# Mutations in a minibinder against a DUF1830 domain-containing protein

## Sequences and site

Target, from a DUF1830 domain-containing protein of Pleurocapsales: MPLNEQVVIDQTVNNMLCYYVNSTSKTQLIQVTDDLKVYWKKIVFPQQRILFEAVPEFKLEIQNNQPENIRVTKTILCQKLKVN

Starting binder, 83 residues: SLSEEQLEEIIFSIRLMEALNPDEITEEDLERLEEYIRAYAKFMSKEDKRKIRRELEKVLKKLMKEGIISPSMKREFLELLDQ

Modelled complex:
């Protein structure tokens, strides 16, 4: 069972449910960050779907295999991943 | 045999699993890695299998040391390569 050890956030301040799909054929490492701290990391295999909670200002950073190293290839504002 | 890109992606997935902390790895992650390797097993050459086994043993040894998997689970995982 995952522990939610993140700071408790008042719902009027914007904790929200987010959804992400790795639609690629490549394995990804994703992380949710506010640029100061990585809140959590997850390996996401091709076509895998995940649900997670985040504040709209957090960023989902996607890391892929690149020549010579793993590196962030895409960053998505978590607000854009909100489940409606 | 695997294409160079396919081999690199499998090894990357294994190395990524090795780089995670134990509390960042779930049983689902291990099941998906197994499914991923199994999907390509029949296309692997002997050399492909040797390279993948070398990397996989590092991860599985670490996970066994951390108590995440048992020795029997490690053996079953490696048997994917012994077809």
């Amino acid at each position: 069972m995952p522990l939610n050890e993140q700071v408790v956030i008042d719902q009027t301040v914007n904790n929200m449910l987010c959804y992400y799909v790795n639609s690629t054929s490549k394995t990804q490492l994703i992380q949710v960050t506010d640029d100061l701290k990585v809140y959590w990391k997850k390996i996401v295999f091709p076509q895998q779907r995940i649900l997670f909670e985040a504040v709209p200002e957090f960023k989902l950073e996607i890391q892929n295999n690149q020549p010579e190293n793993i590196r962030v290839t895409k960053t998505i504002l978590c607000q854009k991943l909100k489940v409606n | 045999s695997l294409s160079e890109e396919q081999l690199e992606e499998i090894i990357f997935s294994i190395r990524l699993m090795e780089a995670l902390n134990p509390d960042e790895i779930t049983e689902e992650d291990l099941e998906r890695l197994e499914e991923y390797i199994r999907a390509y097993a029949k296309f692997m050459s002997k050399e492909d299998k040797r390279k993948i086994r070398r990397e996989l043993e590092k991860v599985l040894k670490k996970l066994m040391k951390e108590g995440i998997i048992s020795p029997s689970m490690k053996r079953e995982f490696l048997e994917l390569l012994d077809q």

The target site comprised a strand surface bearing Leu29, Trp40, Lys41, Lys42, Ile43 and Gln48, flanked by Ser25 to Thr27, Phe45 and Pro46, and Asn64 and Asn65. The binder met it with helix 1, helix 2 and the loop between them.

All structures and binding outcomes were computed, not measured. Each variant was built on and compared with the baseline, the best design up to that point. Mutated residues belong to the binder, and the residues they contact belong to the target unless stated otherwise.

## The strand surface and Phe45

M17F/E47R changed Met17 in helix 1, which packed against Ile43, and Glu47 in helix 3, which had no stable target contact. The pair was predicted to strengthen binding and became the baseline. Phe17 reached both Ile43 and Phe45, and binder Leu20 gained contact with Lys41, while Arg47 stayed off the interface. A ring spanning two hydrophobic side chains is a plausible explanation, although neither mutation was tested alone.

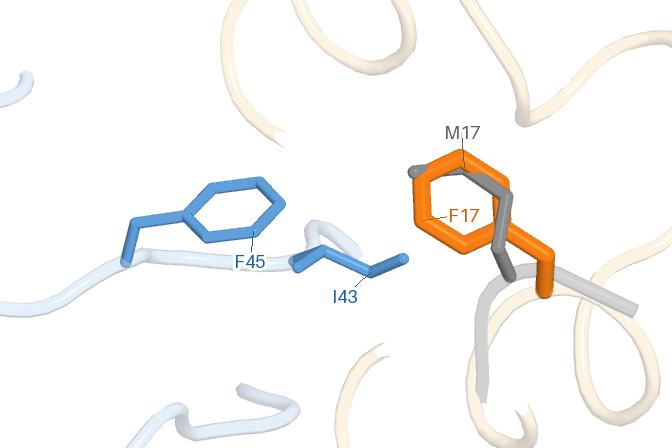
M17F beside target Ile43 and Phe45, with the old side chain in gray, the new one in orange and target residues in blue. Here and below, any dashes link polar atoms that lie close in one sampled model; only those that persist from model to model count as bonds in the text.

E24F replaced the loop glutamate that lay against Lys41. The modelled complex was much looser than the baseline, and the mutation was dropped. Phe24 only grazed the lysine, suggesting that the ring gave up a favourable charge without supplying useful packing in return.

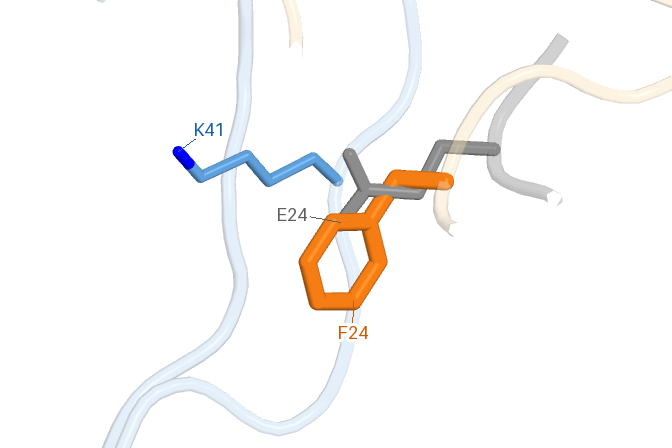
E24F beside target Lys41.

A19I/E24M altered the same glutamate along with Ala19, which lightly touched Leu29, Lys41 and Ile70. The computed interface was about as good as the baseline's, and the pair was not kept. Ile19 only brushed Leu29, while Met24 preserved the packing on Lys41. A flexible, uncharged side chain could apparently stand in for glutamate here.

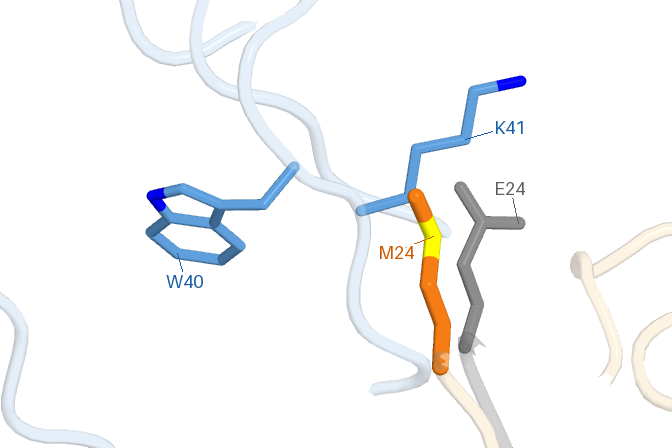
E24M beside target Trp40 and Lys41.

Y36F removed the hydroxyl from a helix 2 tyrosine that rested on Phe45. With this mutation, the binder was expected to bind about equally well, so Tyr36 stayed. Phe36 contacted Phe45 and Pro46, and binder Glu9 gained a hydrogen bond to Thr27. The ring, rather than its hydroxyl, seemed to make the useful contact.

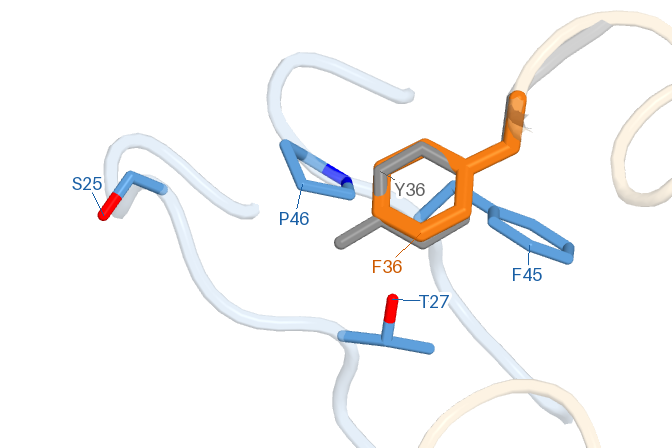
Y36F with target Ser25, Thr27, Phe45 and Pro46.

E24Y/E28Q changed Glu24, on Lys41, and Glu28 of helix 2, at the fringe of Lys42 and Gln48. The predicted interaction was strongly disfavoured, and the variant was discarded. The binder could not be placed reliably, so no contacts were available to explain the result. Removing two acids near the target's lysines may have contributed.

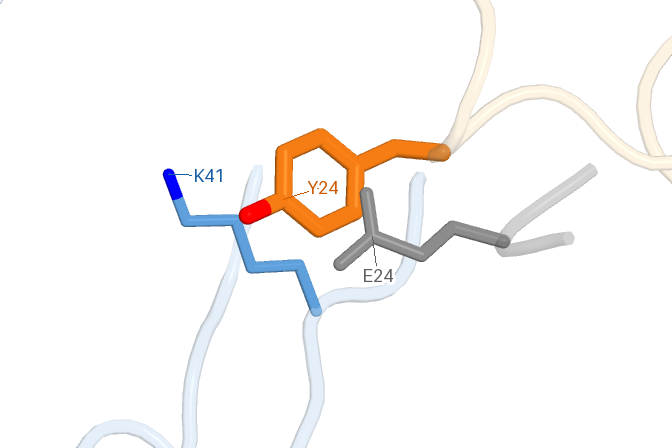
E24Y beside target Lys41.

## Helix 1 along Thr27 and Ile43

E5Y/L16V/R32S replaced Glu5, which skimmed Lys26; Leu16, which packed against Thr27, Leu29, Ile43 and Ile70; and Arg32, which lay on Phe45 and Gln48. The combination was predicted to weaken binding greatly and was rejected. Tyr5 hydrogen-bonded to Ser25 and packed on Lys26, and Ser32 kept Phe45 and hydrogen-bonded to Gln48. Val16, however, retained only Ile43. The new polar contacts may not have made up for shortening two side chains.

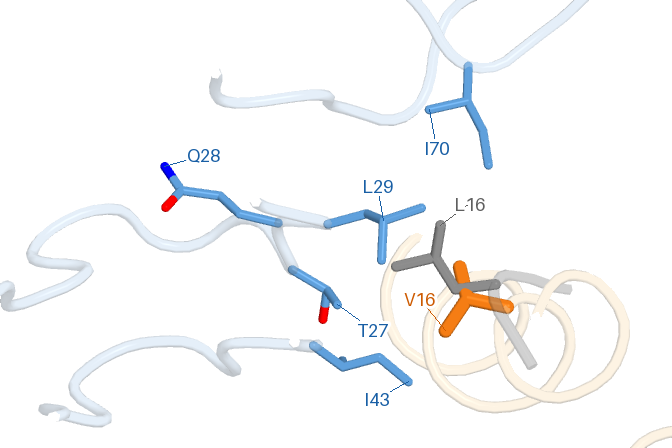
L16V with target Thr27, Gln28, Leu29, Ile43 and Ile70.

F12L/L16V paired the same Leu16 mutation with a change to Phe12, which rested against Asn64 and Asn65. This complex was modelled as looser than the baseline and was set aside. Leu12 touched Asn65 and Gln66, while Val16 touched Leu29, Ile43 and Asn65 but neither Thr27 nor Ile70. Binder Glu28 also came near the like-charged target Glu5. Smaller side chains probably filled the site less well, though the two effects could not be separated.

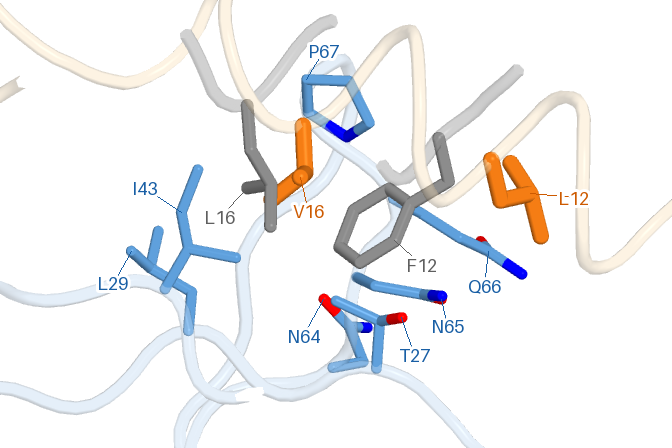
F12L/L16V with target Thr27, Leu29, Ile43 and Asn64 to Pro67.

S13T added a methyl group to a serine that packed against Thr27 and hydrogen-bonded to it. The computed interface improved, and the variant became the baseline. Thr13 kept both interactions and also reached Phe45. The methyl group likely added nonpolar contact while leaving the hydroxyl free to bond as before.

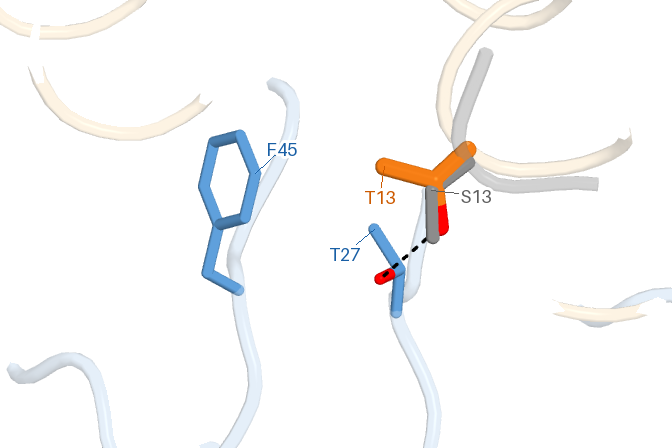
S13T with target Thr27 and Phe45.

E9Y placed a ring where Glu9 lay along Lys26. With it, the binder was expected to bind about as well as before, and it was not adopted. Tyr9 packed against Ser25 and Lys26, while binder Phe12 gained Lys26 and lost Ile70. These changes may have offset one another.

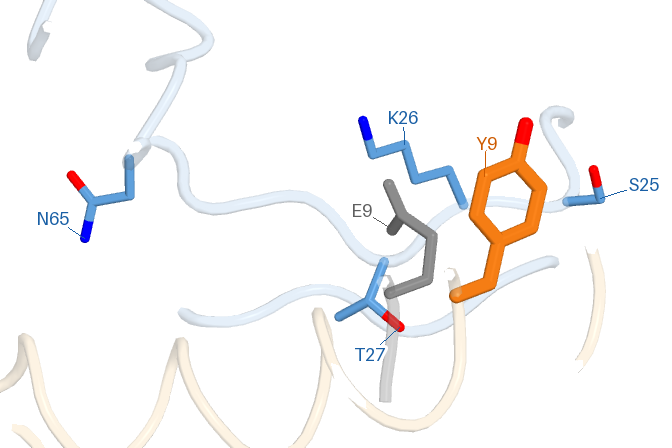
E9Y with target Ser25, Lys26, Thr27 and Asn65.

F12H/E24Q changed Phe12, then touching Asn64, Asn65 and Ile70, and Glu24, which packed on Lys41 and hydrogen-bonded to its backbone. The interaction was predicted to be disfavoured, leaving the baseline in place. His12 kept only Asn65, and Gln24 made just glancing contact with Lys41. Either loss could have accounted for the decline.

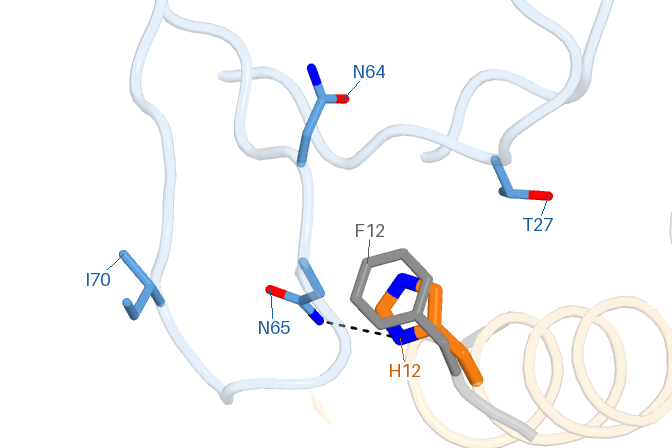
F12H with target Thr27, Asn64, Asn65 and Ile70.

E9H/L16T/F17V replaced Glu9 on Lys26, Leu16 on Leu29 and Ile43, and Phe17 on Ile43 and Phe45. The predictions indicated much weaker binding, and the variant was dropped. His9 and Thr16 kept their partners, but Val17 lost Phe45 and scarcely reached Ile43. Elsewhere, binder Phe12 lost Ile70 and Glu24 lost its packing on Lys41, while Leu20 gained Lys42 and Asp29 gained Ile43. Reduced hydrophobic cover over Ile43 and Phe45 was a likely contributor.

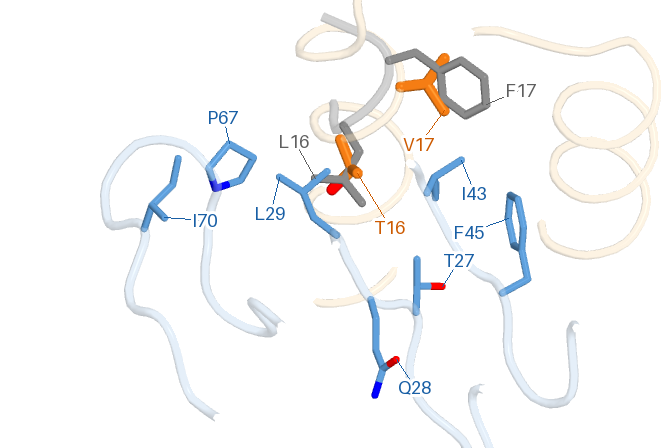
L16T/F17V with target residues including Leu29, Ile43 and Phe45.

## The lysine-bearing edges and helix 2

E9D/F12Y/E24W changed Glu9 on Lys26, Phe12 on Asn64, Asn65 and Ile70, and Glu24 on the side chain and backbone of Lys41. The modelled complex was tighter, and all three mutations entered the baseline. Asp9 kept Lys26 and formed hydrogen bonds to Asn65 and to the side chain and backbone of Thr27. Tyr12 packed against Thr27 and Asn65, and Trp24 against Trp40 and Lys41.

The shorter acid appeared well placed for the polar loops, and the large indole spanned two residues where Phe24 had hardly reached one. This variant alone could not apportion the credit.

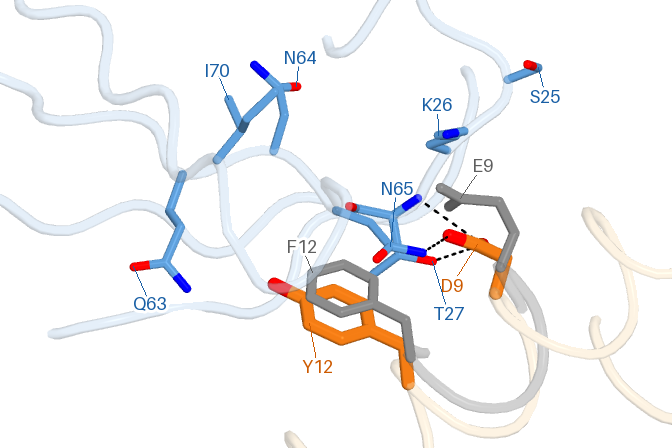
E9D/F12Y with target residues including Lys26, Thr27 and Asn65.

E8D shortened a glutamate that hydrogen-bonded to Asn65. The computed interface was essentially level with the baseline's, and Glu8 was retained. Asp8 bonded to the same residue, suggesting that either length of acid could serve.

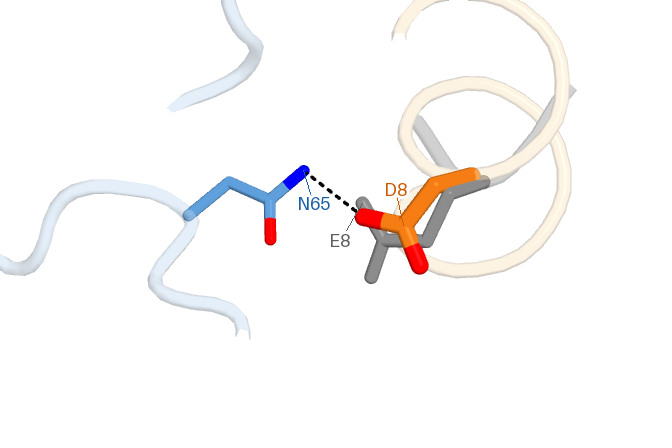
E8D beside target Asn65.

E28D/D29K altered Glu28, in marginal contact with Gln48, and Asp29, which formed a salt bridge with Lys42. With these mutations, the binder was expected to bind far worse, and neither was kept. No dependable binding arrangement emerged. A lysine facing Lys42 would turn attraction into repulsion, making the charge reversal the likelier cause, though it was not isolated.

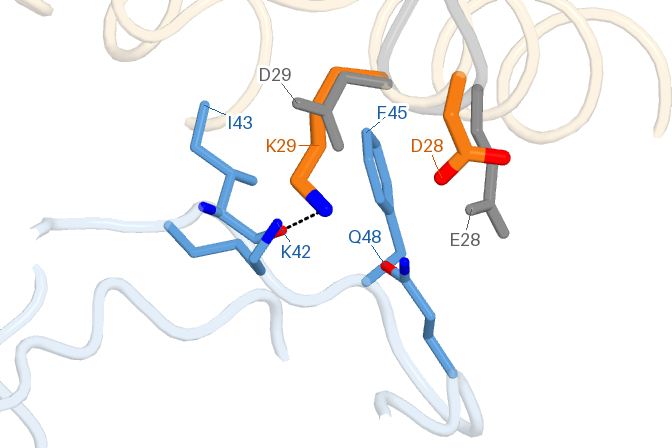
E28D/D29K with target Lys42, Ile43, Phe45 and Gln48.

F17I/E28F/L33T replaced Phe17 on Ile43 and Phe45, Glu28 at the edge of Gln48, and Leu33 on Phe45. The predicted interaction was less favourable, and the variant was rejected. Ile17 lost Phe45 and only brushed Ile43, Phe28 found no lasting partner, and Thr33 still touched Phe45. Binder Arg32 also lost Gln48. As with valine, a branched side chain at position 17 seemed unable to span the patch that phenylalanine covered.

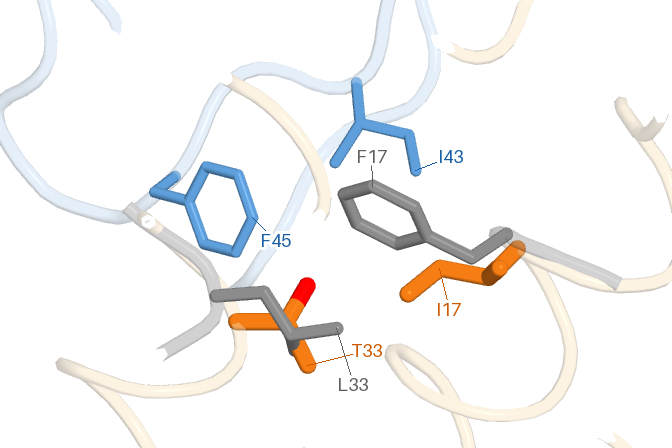
F17I/L33T with target Ile43 and Phe45.

## The start of helix 1 against Lys26 and Asn65

E5Y, now tested alone, replaced a glutamate that packed against Lys26 and formed a salt bridge with it. Binding was predicted to stay about the same, and the baseline stood. Tyr5 kept the packing and hydrogen-bonded to the side chain and backbone of Ser25, while binder Glu28 gained contact with Asn4. These interactions may have compensated for the salt bridge. Although the baseline had since changed, this also pointed to L16V or R32S as the source of the loss in E5Y/L16V/R32S.

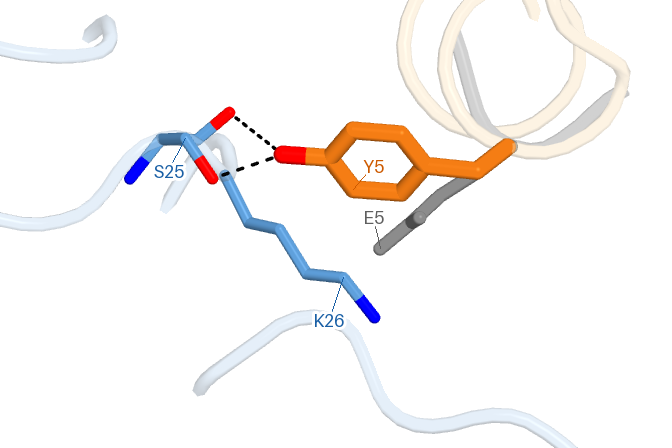
E5Y with target Ser25 and Lys26.

D9G/Y12F removed the Asp9 side chain, which contacted Lys26, Thr27 and Asn65, and the hydroxyl of Tyr12, whose ring lay on Thr27 and Asn65. The modelled complex was looser than the baseline and was not carried forward. The binder shifted, leaving Gly9 just touching Ser25 and Phe12 against Lys26 and Asn64 to Pro67. Binder Glu5 gained Ser25 and Arg15 gained Pro67, but Leu16 lost Ile43, Leu20 lost Lys41 and Trp24 lost Trp40. The hydrogen bonds of Asp9 may have held helix 1 in register.

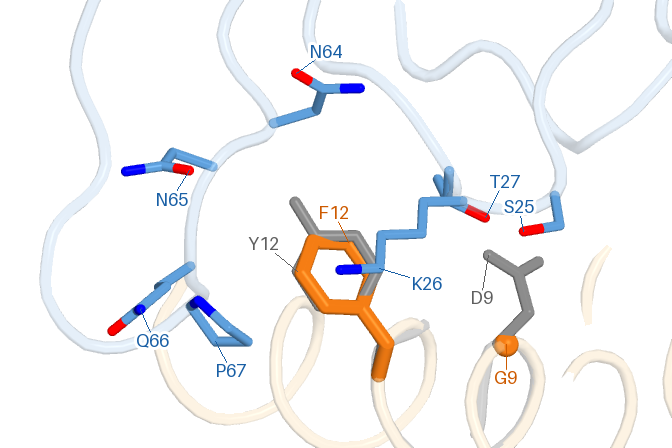
D9G/Y12F with target Ser25 to Thr27 and Asn64 to Pro67, the previous binder overlaid on the new pose.

Y12F alone removed only the hydroxyl from the ring on Thr27 and Asn65. The computed interface was comparable to the baseline's, so Tyr12 remained. Phe12 kept both partners and added Ile70, while binder Asp9 lost its bond to Asn65. The hydroxyl thus seemed dispensable, which implicated D9G in the preceding decline and suggested that E9D, E24W or both had driven the earlier gain.

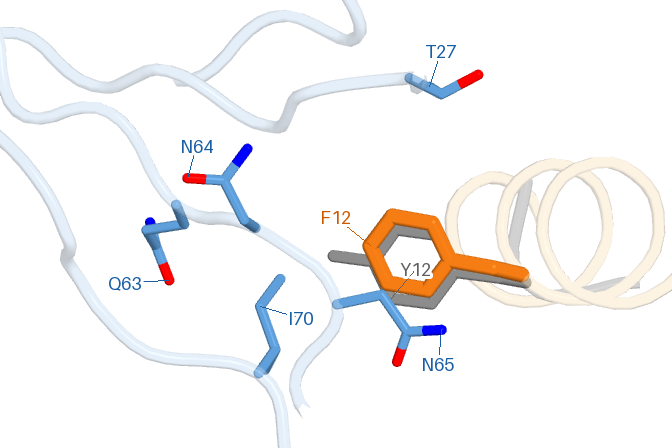
Y12F with target Thr27, Gln63, Asn64, Asn65 and Ile70.

E8K/D9N replaced two acids that hydrogen-bonded to Asn65, with Asp9 also engaging Lys26 and Thr27. With this pair, the binder was expected to bind worse, and it was discarded. Lys8 had no persistent target contact, and Asn9 kept Lys26 and Thr27 but lost Asn65. Binder Tyr36 also lost Pro46. Losing both bonds to Asn65 and making the region near Lys26 more positive could each have contributed.

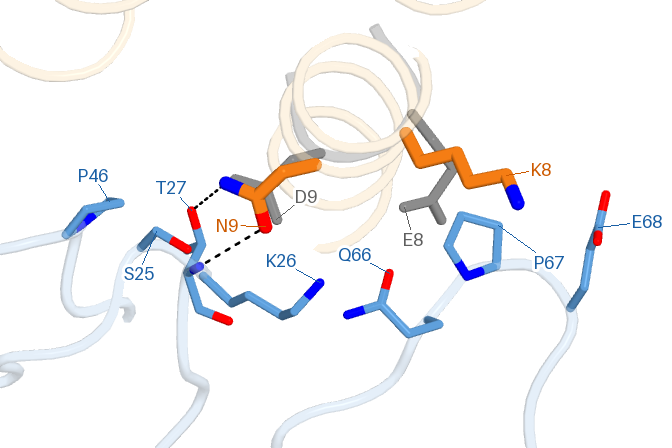
E8K/D9N with target residues including Ser25, Lys26 and Thr27.

## The interface as a whole

The best design carried E9D/F12Y/S13T/M17F/E24W/E47R. Its interface was modelled with confidence, and its predicted binding was far better than that of the starting binder.

Final binder: SLSEEQLEDIIYTIRLFEALNPDWITEEDLERLEEYIRAYAKFMSKRDKRKIRRELEKVLKKLMKEGIISPSMKREFLELLDQ

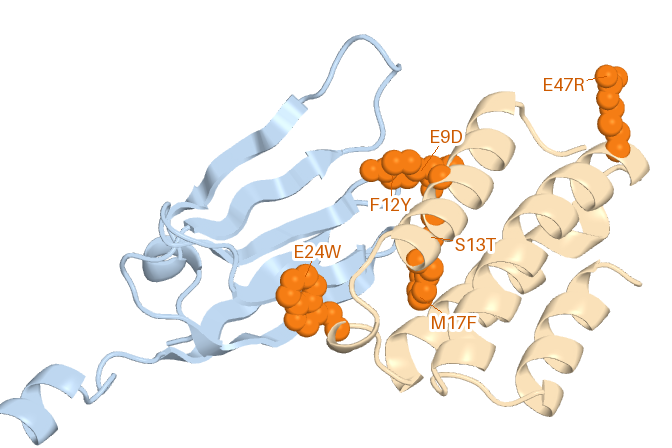
The final complex, with the target in pale blue, the binder in pale orange and side chains that differ from the start as orange spheres.

The predictions favoured broad hydrophobic cover of target Leu29, Ile43 and Phe45. Binder Leu16 and Phe17 supplied it, supported by Leu20, Arg32, Leu33 and either tyrosine or phenylalanine at position 36. Threonine suited position 13, where it hydrogen-bonded to Thr27 and also packed against Phe45.

At the target's polar loops, the predictions favoured aspartate at binder position 9, an acid at position 8 for Asn65, and phenylalanine or tyrosine at position 12. Position 5 accepted glutamate or tyrosine. At the opposite edge, they favoured Asp29 facing target Lys42 and a side chain at position 24 that packed against Lys41, with tryptophan also reaching Trp40.

The changes to avoid, most of them seen only in combinations, were smaller side chains at binder positions 12, 16 and 17, glycine at 9, positive charge at 8 or 29, and phenylalanine, tyrosine or glutamine at 24. Overall, the predictions favoured a well-filled hydrophobic centre, with hydrogen bonds and complementary charges around its edge.